# Designing a minibinder for a leucine-rich repeat-containing protein

A tyrosine stands out on the helical surface of the target, a leucine-rich repeat-containing protein from Pseudomonadota. A phenylalanine and a leucine lie nearby, among polar and charged side chains.

Target sequence: MTELEQQYRQLSFDQRMEMALAADLEPCWRPFLVRDQHAQVKAYFSRRLDLQPDEVALLLADPNQTVRLNCAKRPDLTPEQVAACVNDRDPNLRYFVARNPLLSEDQREQLMDDEDELVRIAVRKGPKQRGTRARPGQAEMIR

Starting minibinder, 73 residues: QSKRELLIKIYSFIEYLAKKFKDDDDKQDDVDFVLNLYAAFVDNFIDIDEFLRRFKQVMGPDLFEQLIDVLNQ

Co-folded model of the target and the binder:
């Protein structure tokens, strides 16, 4: 067992949660955080903007759906990762990927027939376009 | 309480979320999800337990506890 591994195992839950959110996180802790035994630590770590591609891949394969969900919302998924989310057992993941612009036409047709009503609603809206969402004070908010 | 009272409280909380996150593009997708989830609850496609379960998973435990506090008032 490495010195770092021993130090990490001595940290309390609260300390690991604080570390997962830390702005100045030391890189040596990232392999432990992405593989933490507690899903909540991984869920917090998965919200970081600075995740590396190999960390995203691990988190999208996580058995916990909240961990996977946080990664499924990312705009920078690969086409393979998008395909995995389309087939995820959790309808919340399928909902958030349903508007991903990388969906193929076959994947859209699959989601149009999804068992979950919310997934079907999401895919019918079409590909997500940044900056088109109405904000207070815009004409779209008047309706 | 009654379903009507739950619907009023949930909708008011959704309006609060929409205002809170109006300038946060990443969170606006979450608010849209909650609006669709609310519509499904109104139309009886899901029950209150399913609504709360999916709300917590998407919005997180902090906003879930705030919602629970509102529903218990």
């Amino acid at each position: 067992m490495t010195e770092l591994e021993q130090q990490y195992r001595q940290l309390s839950f609260d300390q690991r949660m604080e570390m997962a959110l830390a702005a100045d996180l030391e890189p040596c802790w990232r392999p432990f955080l992405v593989r933490d035994q507690h899903a909540q630590v991984k869920a917090y770590f998965s919200r970081r903007l600075d995740l590396q591609p190999d960390e995203v891949a691990l988190l999208l394969a996580d058995p916990n759906q909240t961990v996977r969900l946080n990664c499924a919302k990312r705009p920078d998924l690969t086409p393979e990762q998008v395909a995995a989310c389309v087939n995820d057992r959790d309808p919340n993941l399928r909902y958030f990927v349903a508007r991903n612009p990388l969906l193929s036409e076959d994947q859209r047709e699959q989601l149009m027939d999804d068992e979950d009503e919310l997934v079907r609603i999401a895919v019918r809206k079409g590909p997500k376009q940044r900056g088109t969402r109405a904000r207070p004070g815009q004409a779209e908010m008047i309706r | 309480q009654s379903k009507r009272e739950l619907l009023i409280k949930i909708y008011s909380f959704i309006e609060y979320l929409a205002k809170k996150f109006k300038d946060d593009d990443d969170k606006q997708d979450d608010v849209d999800f909650v609006l669709n989830l609310y519509a499904a609850f109104v139309d009886n496609f899901i029950d209150i337990d399913e609504f709360l379960r999916r709300f917590k998973q998407v919005m997180g435990p902090d906003l879930f506890e705030q919602l629970i506090d509102v529903l218990n008032q």

All structures and outcomes here are computed rather than measured, so real binding may differ. Each round mutates the best binder so far, called the reference, and mutations carry forward only when the variant becomes the new reference.

## Round 1: V31I

What does V31I, in the binder's second helix, do?

Prediction: The variant underperforms in silico. Neither valine nor isoleucine keeps steady contact with the target. The binder shifts and its Q57 gains a backbone hydrogen bond to target T66, so the contacts do not explain the decline.

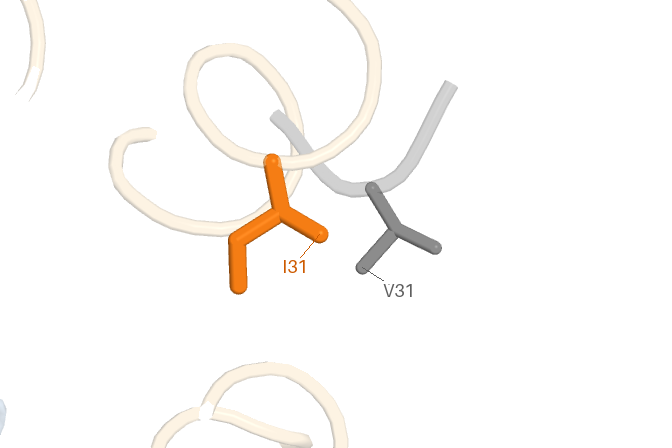
V31I, with the old side chain gray and the new one orange; target residues, blue in close-ups, are too distant to appear here. Here and below, any dashes link polar atoms that lie close in one sampled model; only those that persist from model to model count as bonds in the text.

## Round 2: V58L

How does V58L, in the third helix, affect the design?

Prediction: Predicted affinity decreases sharply. Valine rests against target N92 and F96, whereas the leucine variant cannot be placed reliably. This spot probably has little room for a longer side chain.

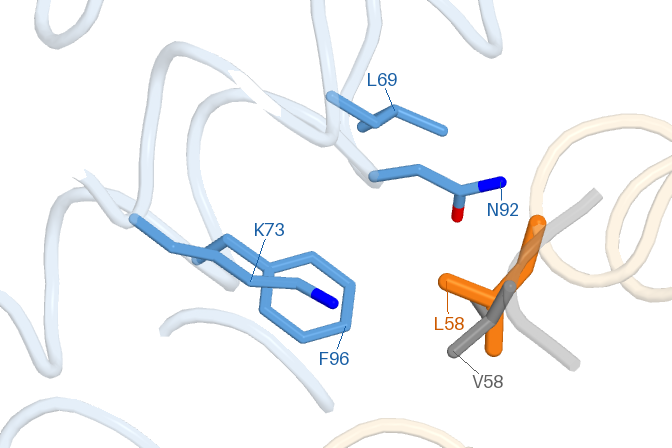
V58L beside target L69, K73, N92 and F96.

## Round 3: R54N

What follows from R54N, also in the third helix?

Prediction: This is expected to be a much weaker binder. Arginine lies against target P91, hydrogen-bonds to N92 and forms a salt bridge with D116. With asparagine, no convincing complex emerges, plausibly because both reach and positive charge are gone.

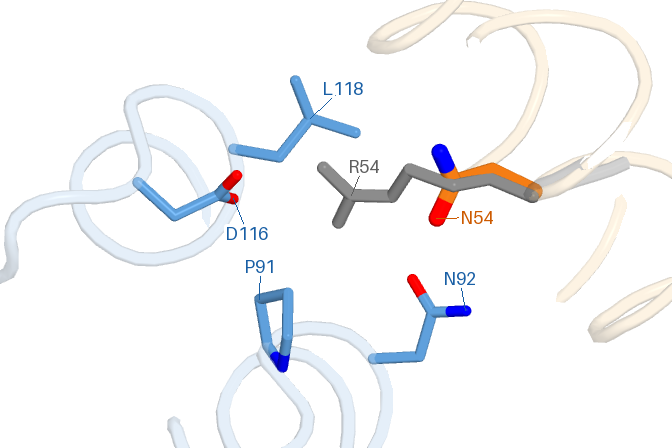
R54N laid onto the reference pose, with target P91, N92, D116 and L118.

## Round 4: D26Y

What happens when D26Y puts an aromatic ring on the second helix?

Prediction: Predicted affinity stays about the same. Aspartate has no lasting target contact, while tyrosine settles against target P75 as the binder shifts. An extra contact need not bring a net gain, and the reference stands.

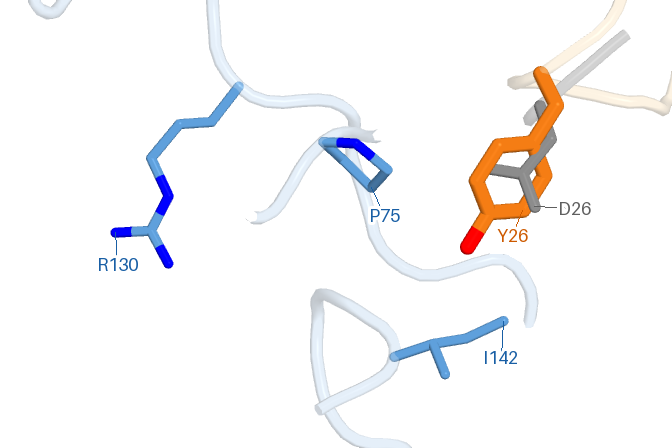
D26Y with target P75, R130 and I142.

## Round 5: D24S, Q57I and D62E

How do D24S in a loop, Q57I in the third helix and D62E in the fourth fare together?

Prediction: The combination outperforms the reference in silico and replaces it. Binder position 24 has no steady contact before or after. Q57I trades hydrogen bonds to target Q65, T66 and D90 for glancing contacts in the same area. Unlike the shorter aspartate, binder E62 reaches the target, hydrogen-bonding to Y44 and forming a salt bridge with R47.

As the pose shifts, binder V58 gains packing against target L69, and binder F33 loses it against target N92. The glutamate's reach may contribute, but no single mutation can take the credit.

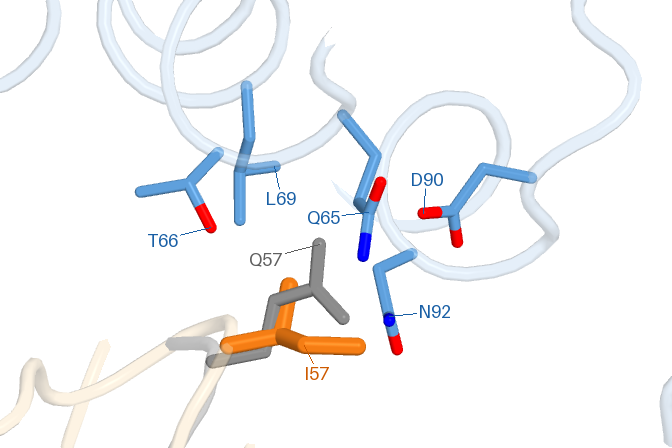
Q57I among target Q65, T66, L69, D90 and N92.

## Round 6: D32E

Does lengthening an acid in the second helix, through D32E, matter?

Prediction: The modelled interaction is essentially unchanged. Aspartate only grazes target Y95 and K125, while glutamate forms a salt bridge with K125 in a shifted pose. The cost of ordering and dehydrating flexible side chains may offset that attraction. The binder keeps D32.

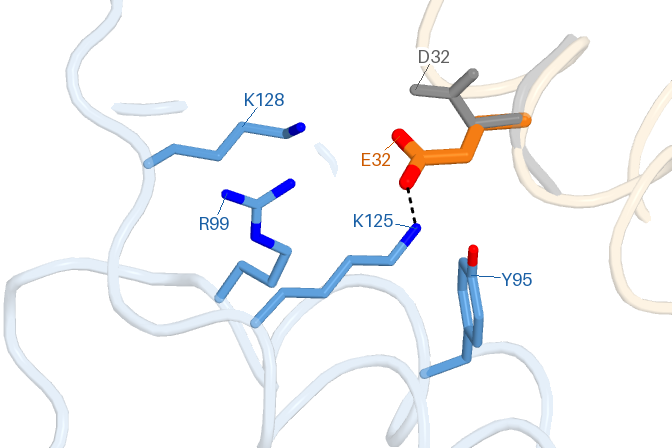
D32E near target Y95, R99, K125 and K128.

## Round 7: D30N

What comes of removing a second-helix charge with D30N?

Prediction: The variant performs about level in silico and is not kept. The salt bridge to target K73 becomes a hydrogen bond, and the binder shifts so that its D26 pairs with that lysine. Among other changes, binder E62 loses its bridge to target R47, and binder V58 loses contacts with target L69 and K73. Gains and losses appear to cancel.

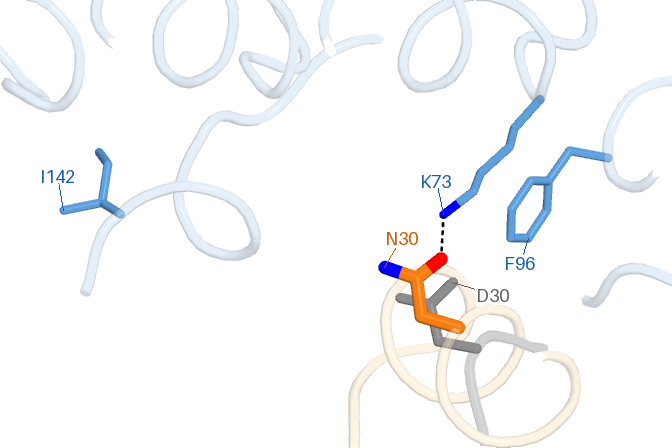
D30N with target K73, F96 and I142.

## Round 8: E62Q

How does the design respond to E62Q in the fourth helix?

Prediction: The modelled interaction gets weaker. Glutamate engages target Y44 and R47, but glutamine holds neither, and the pose shifts. Because the side chains are similar in size, the negative charge probably secures this contact.

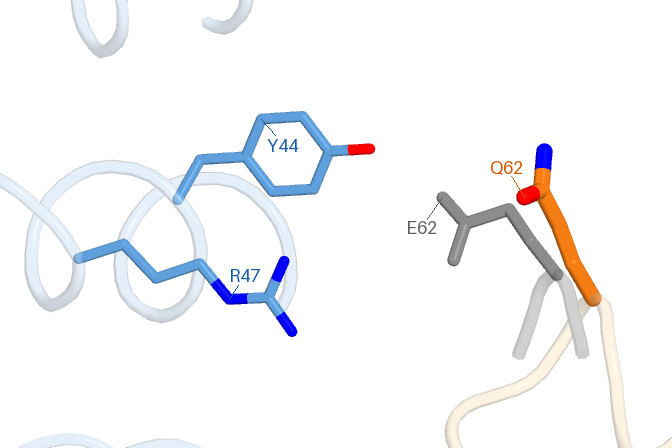
E62Q alongside target Y44 and R47.

## Round 9: K27A, R54K and E62D

What is the joint effect of K27A, R54K and E62D, in the second, third and fourth helices?

Prediction: Together they are expected to hurt badly. In the reference, binder K27 has no steady partner, R54 bonds to target N92 and D116, and E62 to target Y44 and R47. The variant finds no dependable pose. R54K and E62D preserve charge, so length and hydrogen-bond geometry may matter, although the three effects cannot be separated.

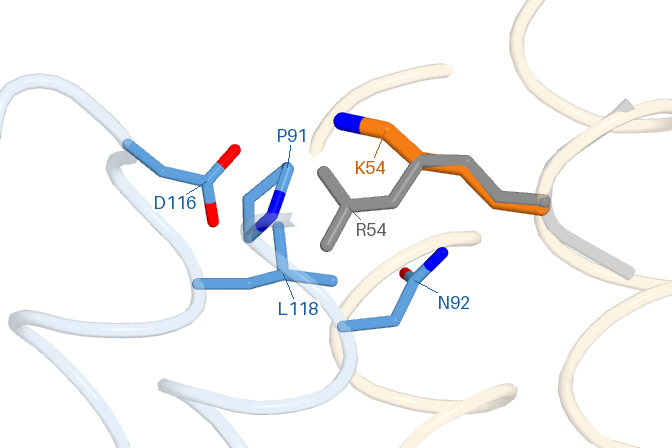
R54K laid onto the reference pose, near target P91, N92, D116 and L118.

## Round 10: F21E, F33M and R54L

What do F21E, F33M and R54L do across the first, second and third helices?

Prediction: Predicted affinity decreases steeply. Binder F21 has no stable target contact, F33 nestles against target Y95, F96 and L118, and R54 bonds to target N92 and D116. After mutation, the binder's placement is uncertain. Losing the interface ring, losing the salt bridge or disturbing the binder's fold could each be responsible.

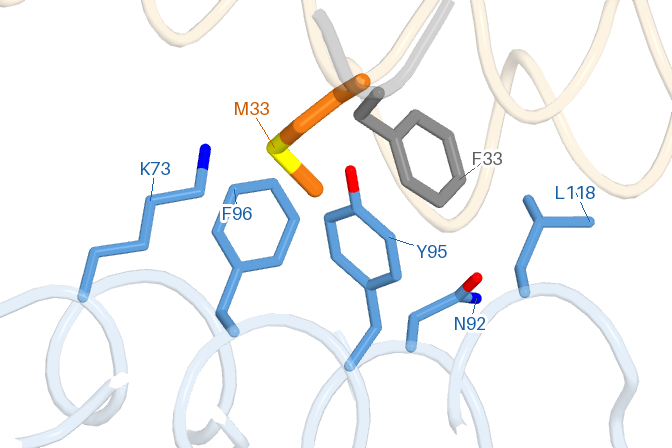
F33M laid onto the reference pose, with target K73, N92, Y95, F96 and L118.

## Round 11: F33W

How does a larger ring in the second helix, from F33W, fare?

Prediction: It underperforms by a wide margin in silico. Tryptophan touches target Y95, F96 and L118, as phenylalanine does, but the binder shifts. Its V58 loses a backbone hydrogen bond to target K73, and its E62 lets go of target Y44 and R47. Accommodating the extra bulk seems to cost contacts elsewhere.

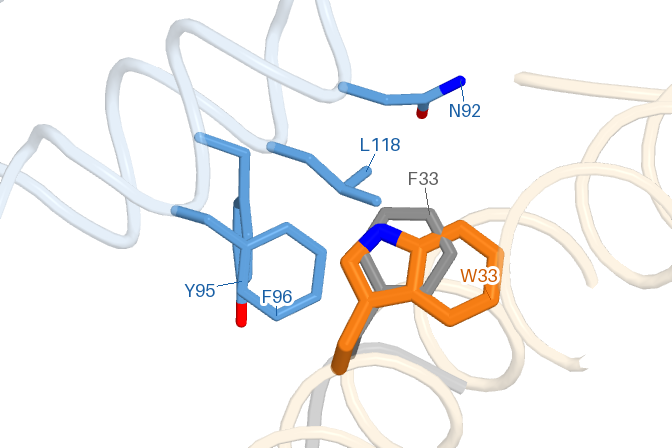
F33W among target N92, Y95, F96 and L118.

## Round 12: D32R

What happens when D32R reverses a charge in the second helix?

Prediction: The modelled interaction gets far weaker. Aspartate merely brushes target Y95 and K125, yet arginine leaves the complex without a reliable arrangement. Since glutamate is tolerated here, repulsion from target K125 is a reasonable explanation.

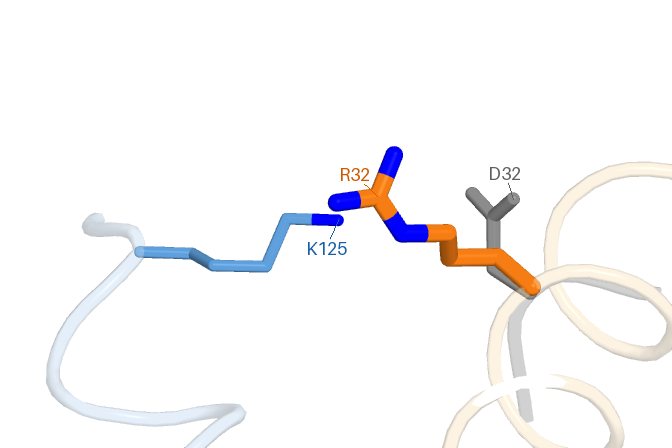
D32R laid onto the reference pose, beside target K125.

## Round 13: L37K

How does L37K, further along the second helix, change things?

Prediction: A much weaker binder is expected. Leucine makes hydrophobic contact with target L118, and the lysine variant has no trustworthy pose. Burying a charge against that nonpolar side chain is probably costly.

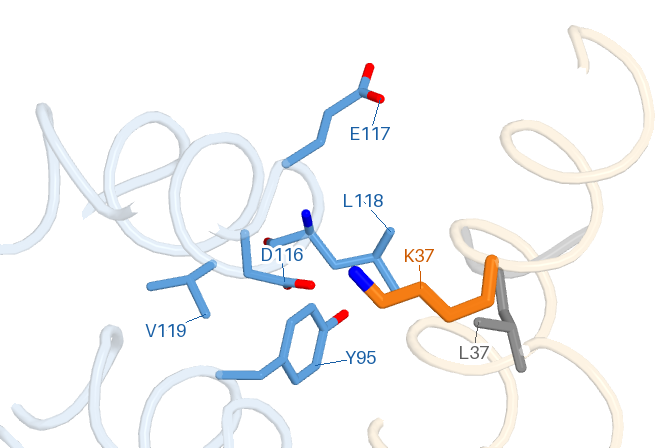
L37K laid onto the reference pose, near target Y95, D116, E117 and L118.

## Round 14: A40V

What does A40V bring to the second helix?

Prediction: Predicted affinity increases, and this variant becomes the reference. Alanine scarcely reaches target L118, while valine sits against it, probably covering more hydrophobic surface.

Elsewhere, binder D26 gains salt bridges with target R47 and K73, though binder K27 approaches the like-charged R47. Binder N36, F45 and V58 lose packing against target L118, E117 and L69, respectively.

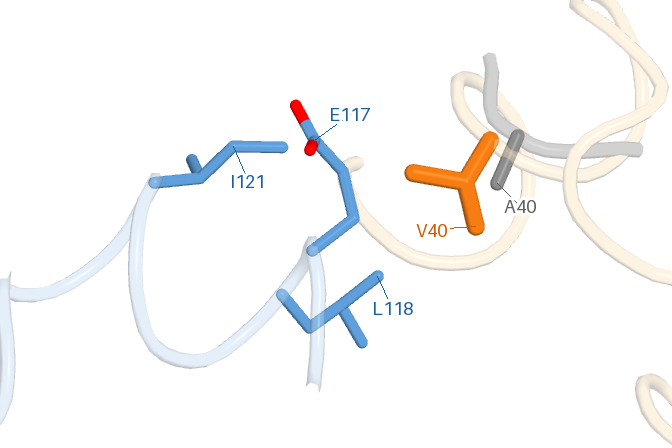
A40V with target E117, L118 and I121.

## Round 15: D29N, D32G and V40E

What results from combining D29N, D32G and V40E in the second helix?

Prediction: The trio underperforms severely in silico. The binder adopts a different pose. Its position 29 loses a salt bridge to target K128, position 32 still only skims target Y95, and position 40 leaves target L118 for faint contact with R47 and T66. A lost charge pair, a helix-loosening glycine and an acid at a hydrophobic contact are all possible causes.

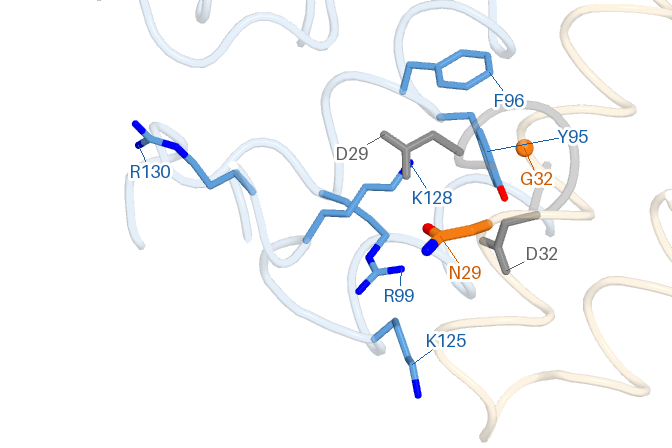
D29N and D32G with target Y95, F96, R99, K125, K128 and R130.

## Round 16: F45Y

Does adding a hydroxyl in a binder loop, through F45Y, matter?

Prediction: The mutation is expected to hurt considerably. Neither ring holds a steady target contact, and binder I57 loses its packing against target N92. The contacts do not account for so large an effect.

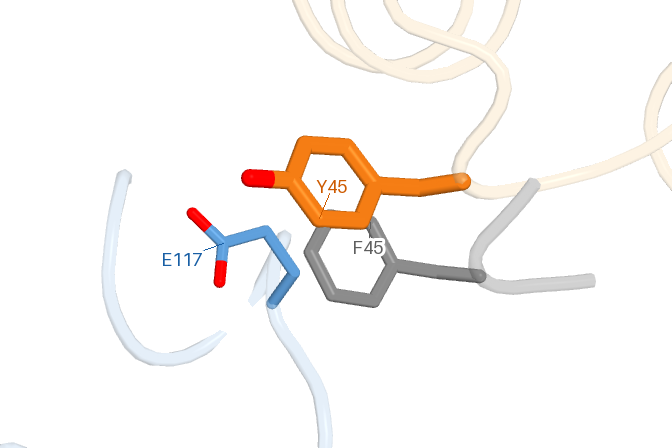
F45Y near target E117.

## Round 17: F33W, L37M and R54E

How do F33W and L37M in the second helix combine with R54E in the third?

Prediction: Predicted affinity decreases greatly. The binder docks differently: its W33 leaves the patch around target Y95 for R135 and P136, M37 loses target L118, and E54 pairs with target R135 instead of D116. F33W is already unfavorable alone in an earlier reference, and an acid facing target D116 may add repulsion, but each mutation's share is unknown.

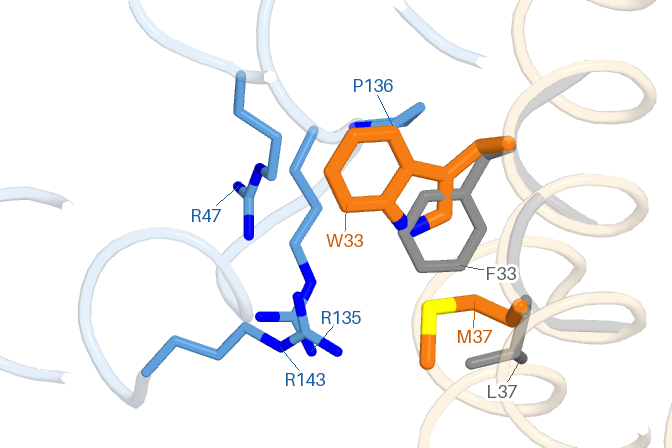
F33W and L37M, with the old binder laid onto the new pose, near target R47, R135, P136 and R143.

## Round 18: N36D

What happens when N36D adds a charge to the second helix?

Prediction: The modelled interaction gets much stronger, making this the new reference. Asparagine hydrogen-bonds to target Y95 and K125. Aspartate keeps the bond to Y95, also packs against it, and forms a salt bridge with K125. Adding a complementary charge with little change in shape probably explains the gain.

Binder D32 also pairs with target K128, and the like-charge encounter between binder K27 and target R47 eases, while binder I57 loses packing against target N92.

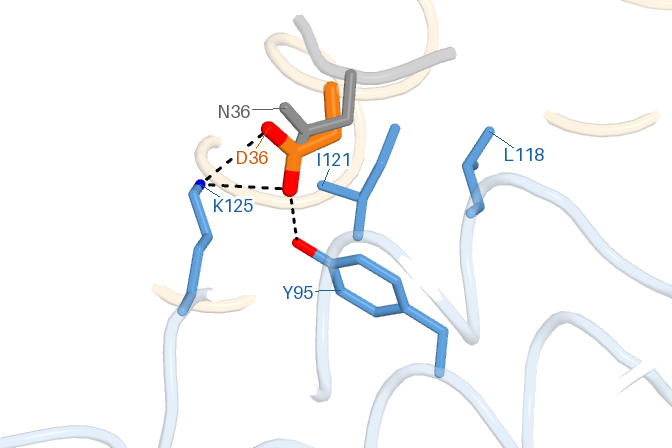
N36D among target Y95, L118, I121 and K125.

## What this target wants from a binder

The best design comes from round 18 and carries D24S, N36D, A40V, Q57I and D62E. It is expected to be a much stronger binder than the starting design, and its interface is predicted with confidence.

Final sequence: QSKRELLIKIYSFIEYLAKKFKDSDDKQDDVDFVLDLYAVFVDNFIDIDEFLRRFKIVMGPELFEQLIDVLNQ

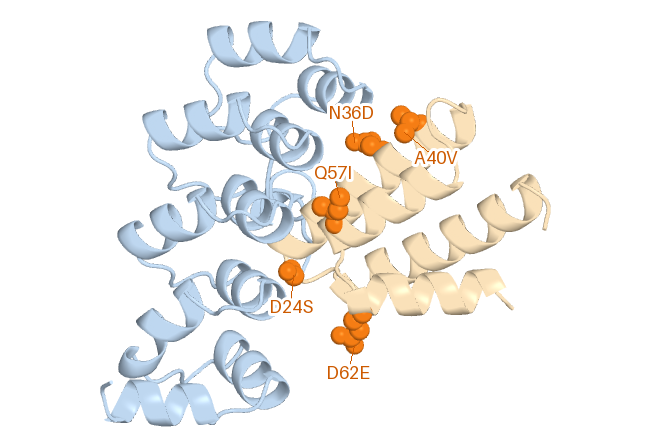
The final complex, with the target pale blue, the binder pale orange and side chains that differ from the start as orange spheres.

The predictions favor a closely fitted hydrophobic center: binder F33 against target Y95, F96 and L118, binder L37 and V40 against target L118, and binder V58 against target N92 and F96. Beside it, they favor arginine at binder position 54 to engage target N92 and D116. Every variant lacking it fares far worse, though only R54N tests this alone.

Around that center, acids suit the target's basic residues, most clearly binder D36 opposite target K125. Binder D26 and D30 pair with target R47 and K73, and binder D29 and D32 with target K128, although D26Y and D30N are each tolerated when tried. Glutamate is preferred to glutamine at binder position 62, but is not among the final contacts.

The predictions argue against extra bulk at binder positions 33 and 58, positive charge at 32 and 37, and replacing R54. They also disfavor V31I and F45Y, small mutations at positions without steady target contact.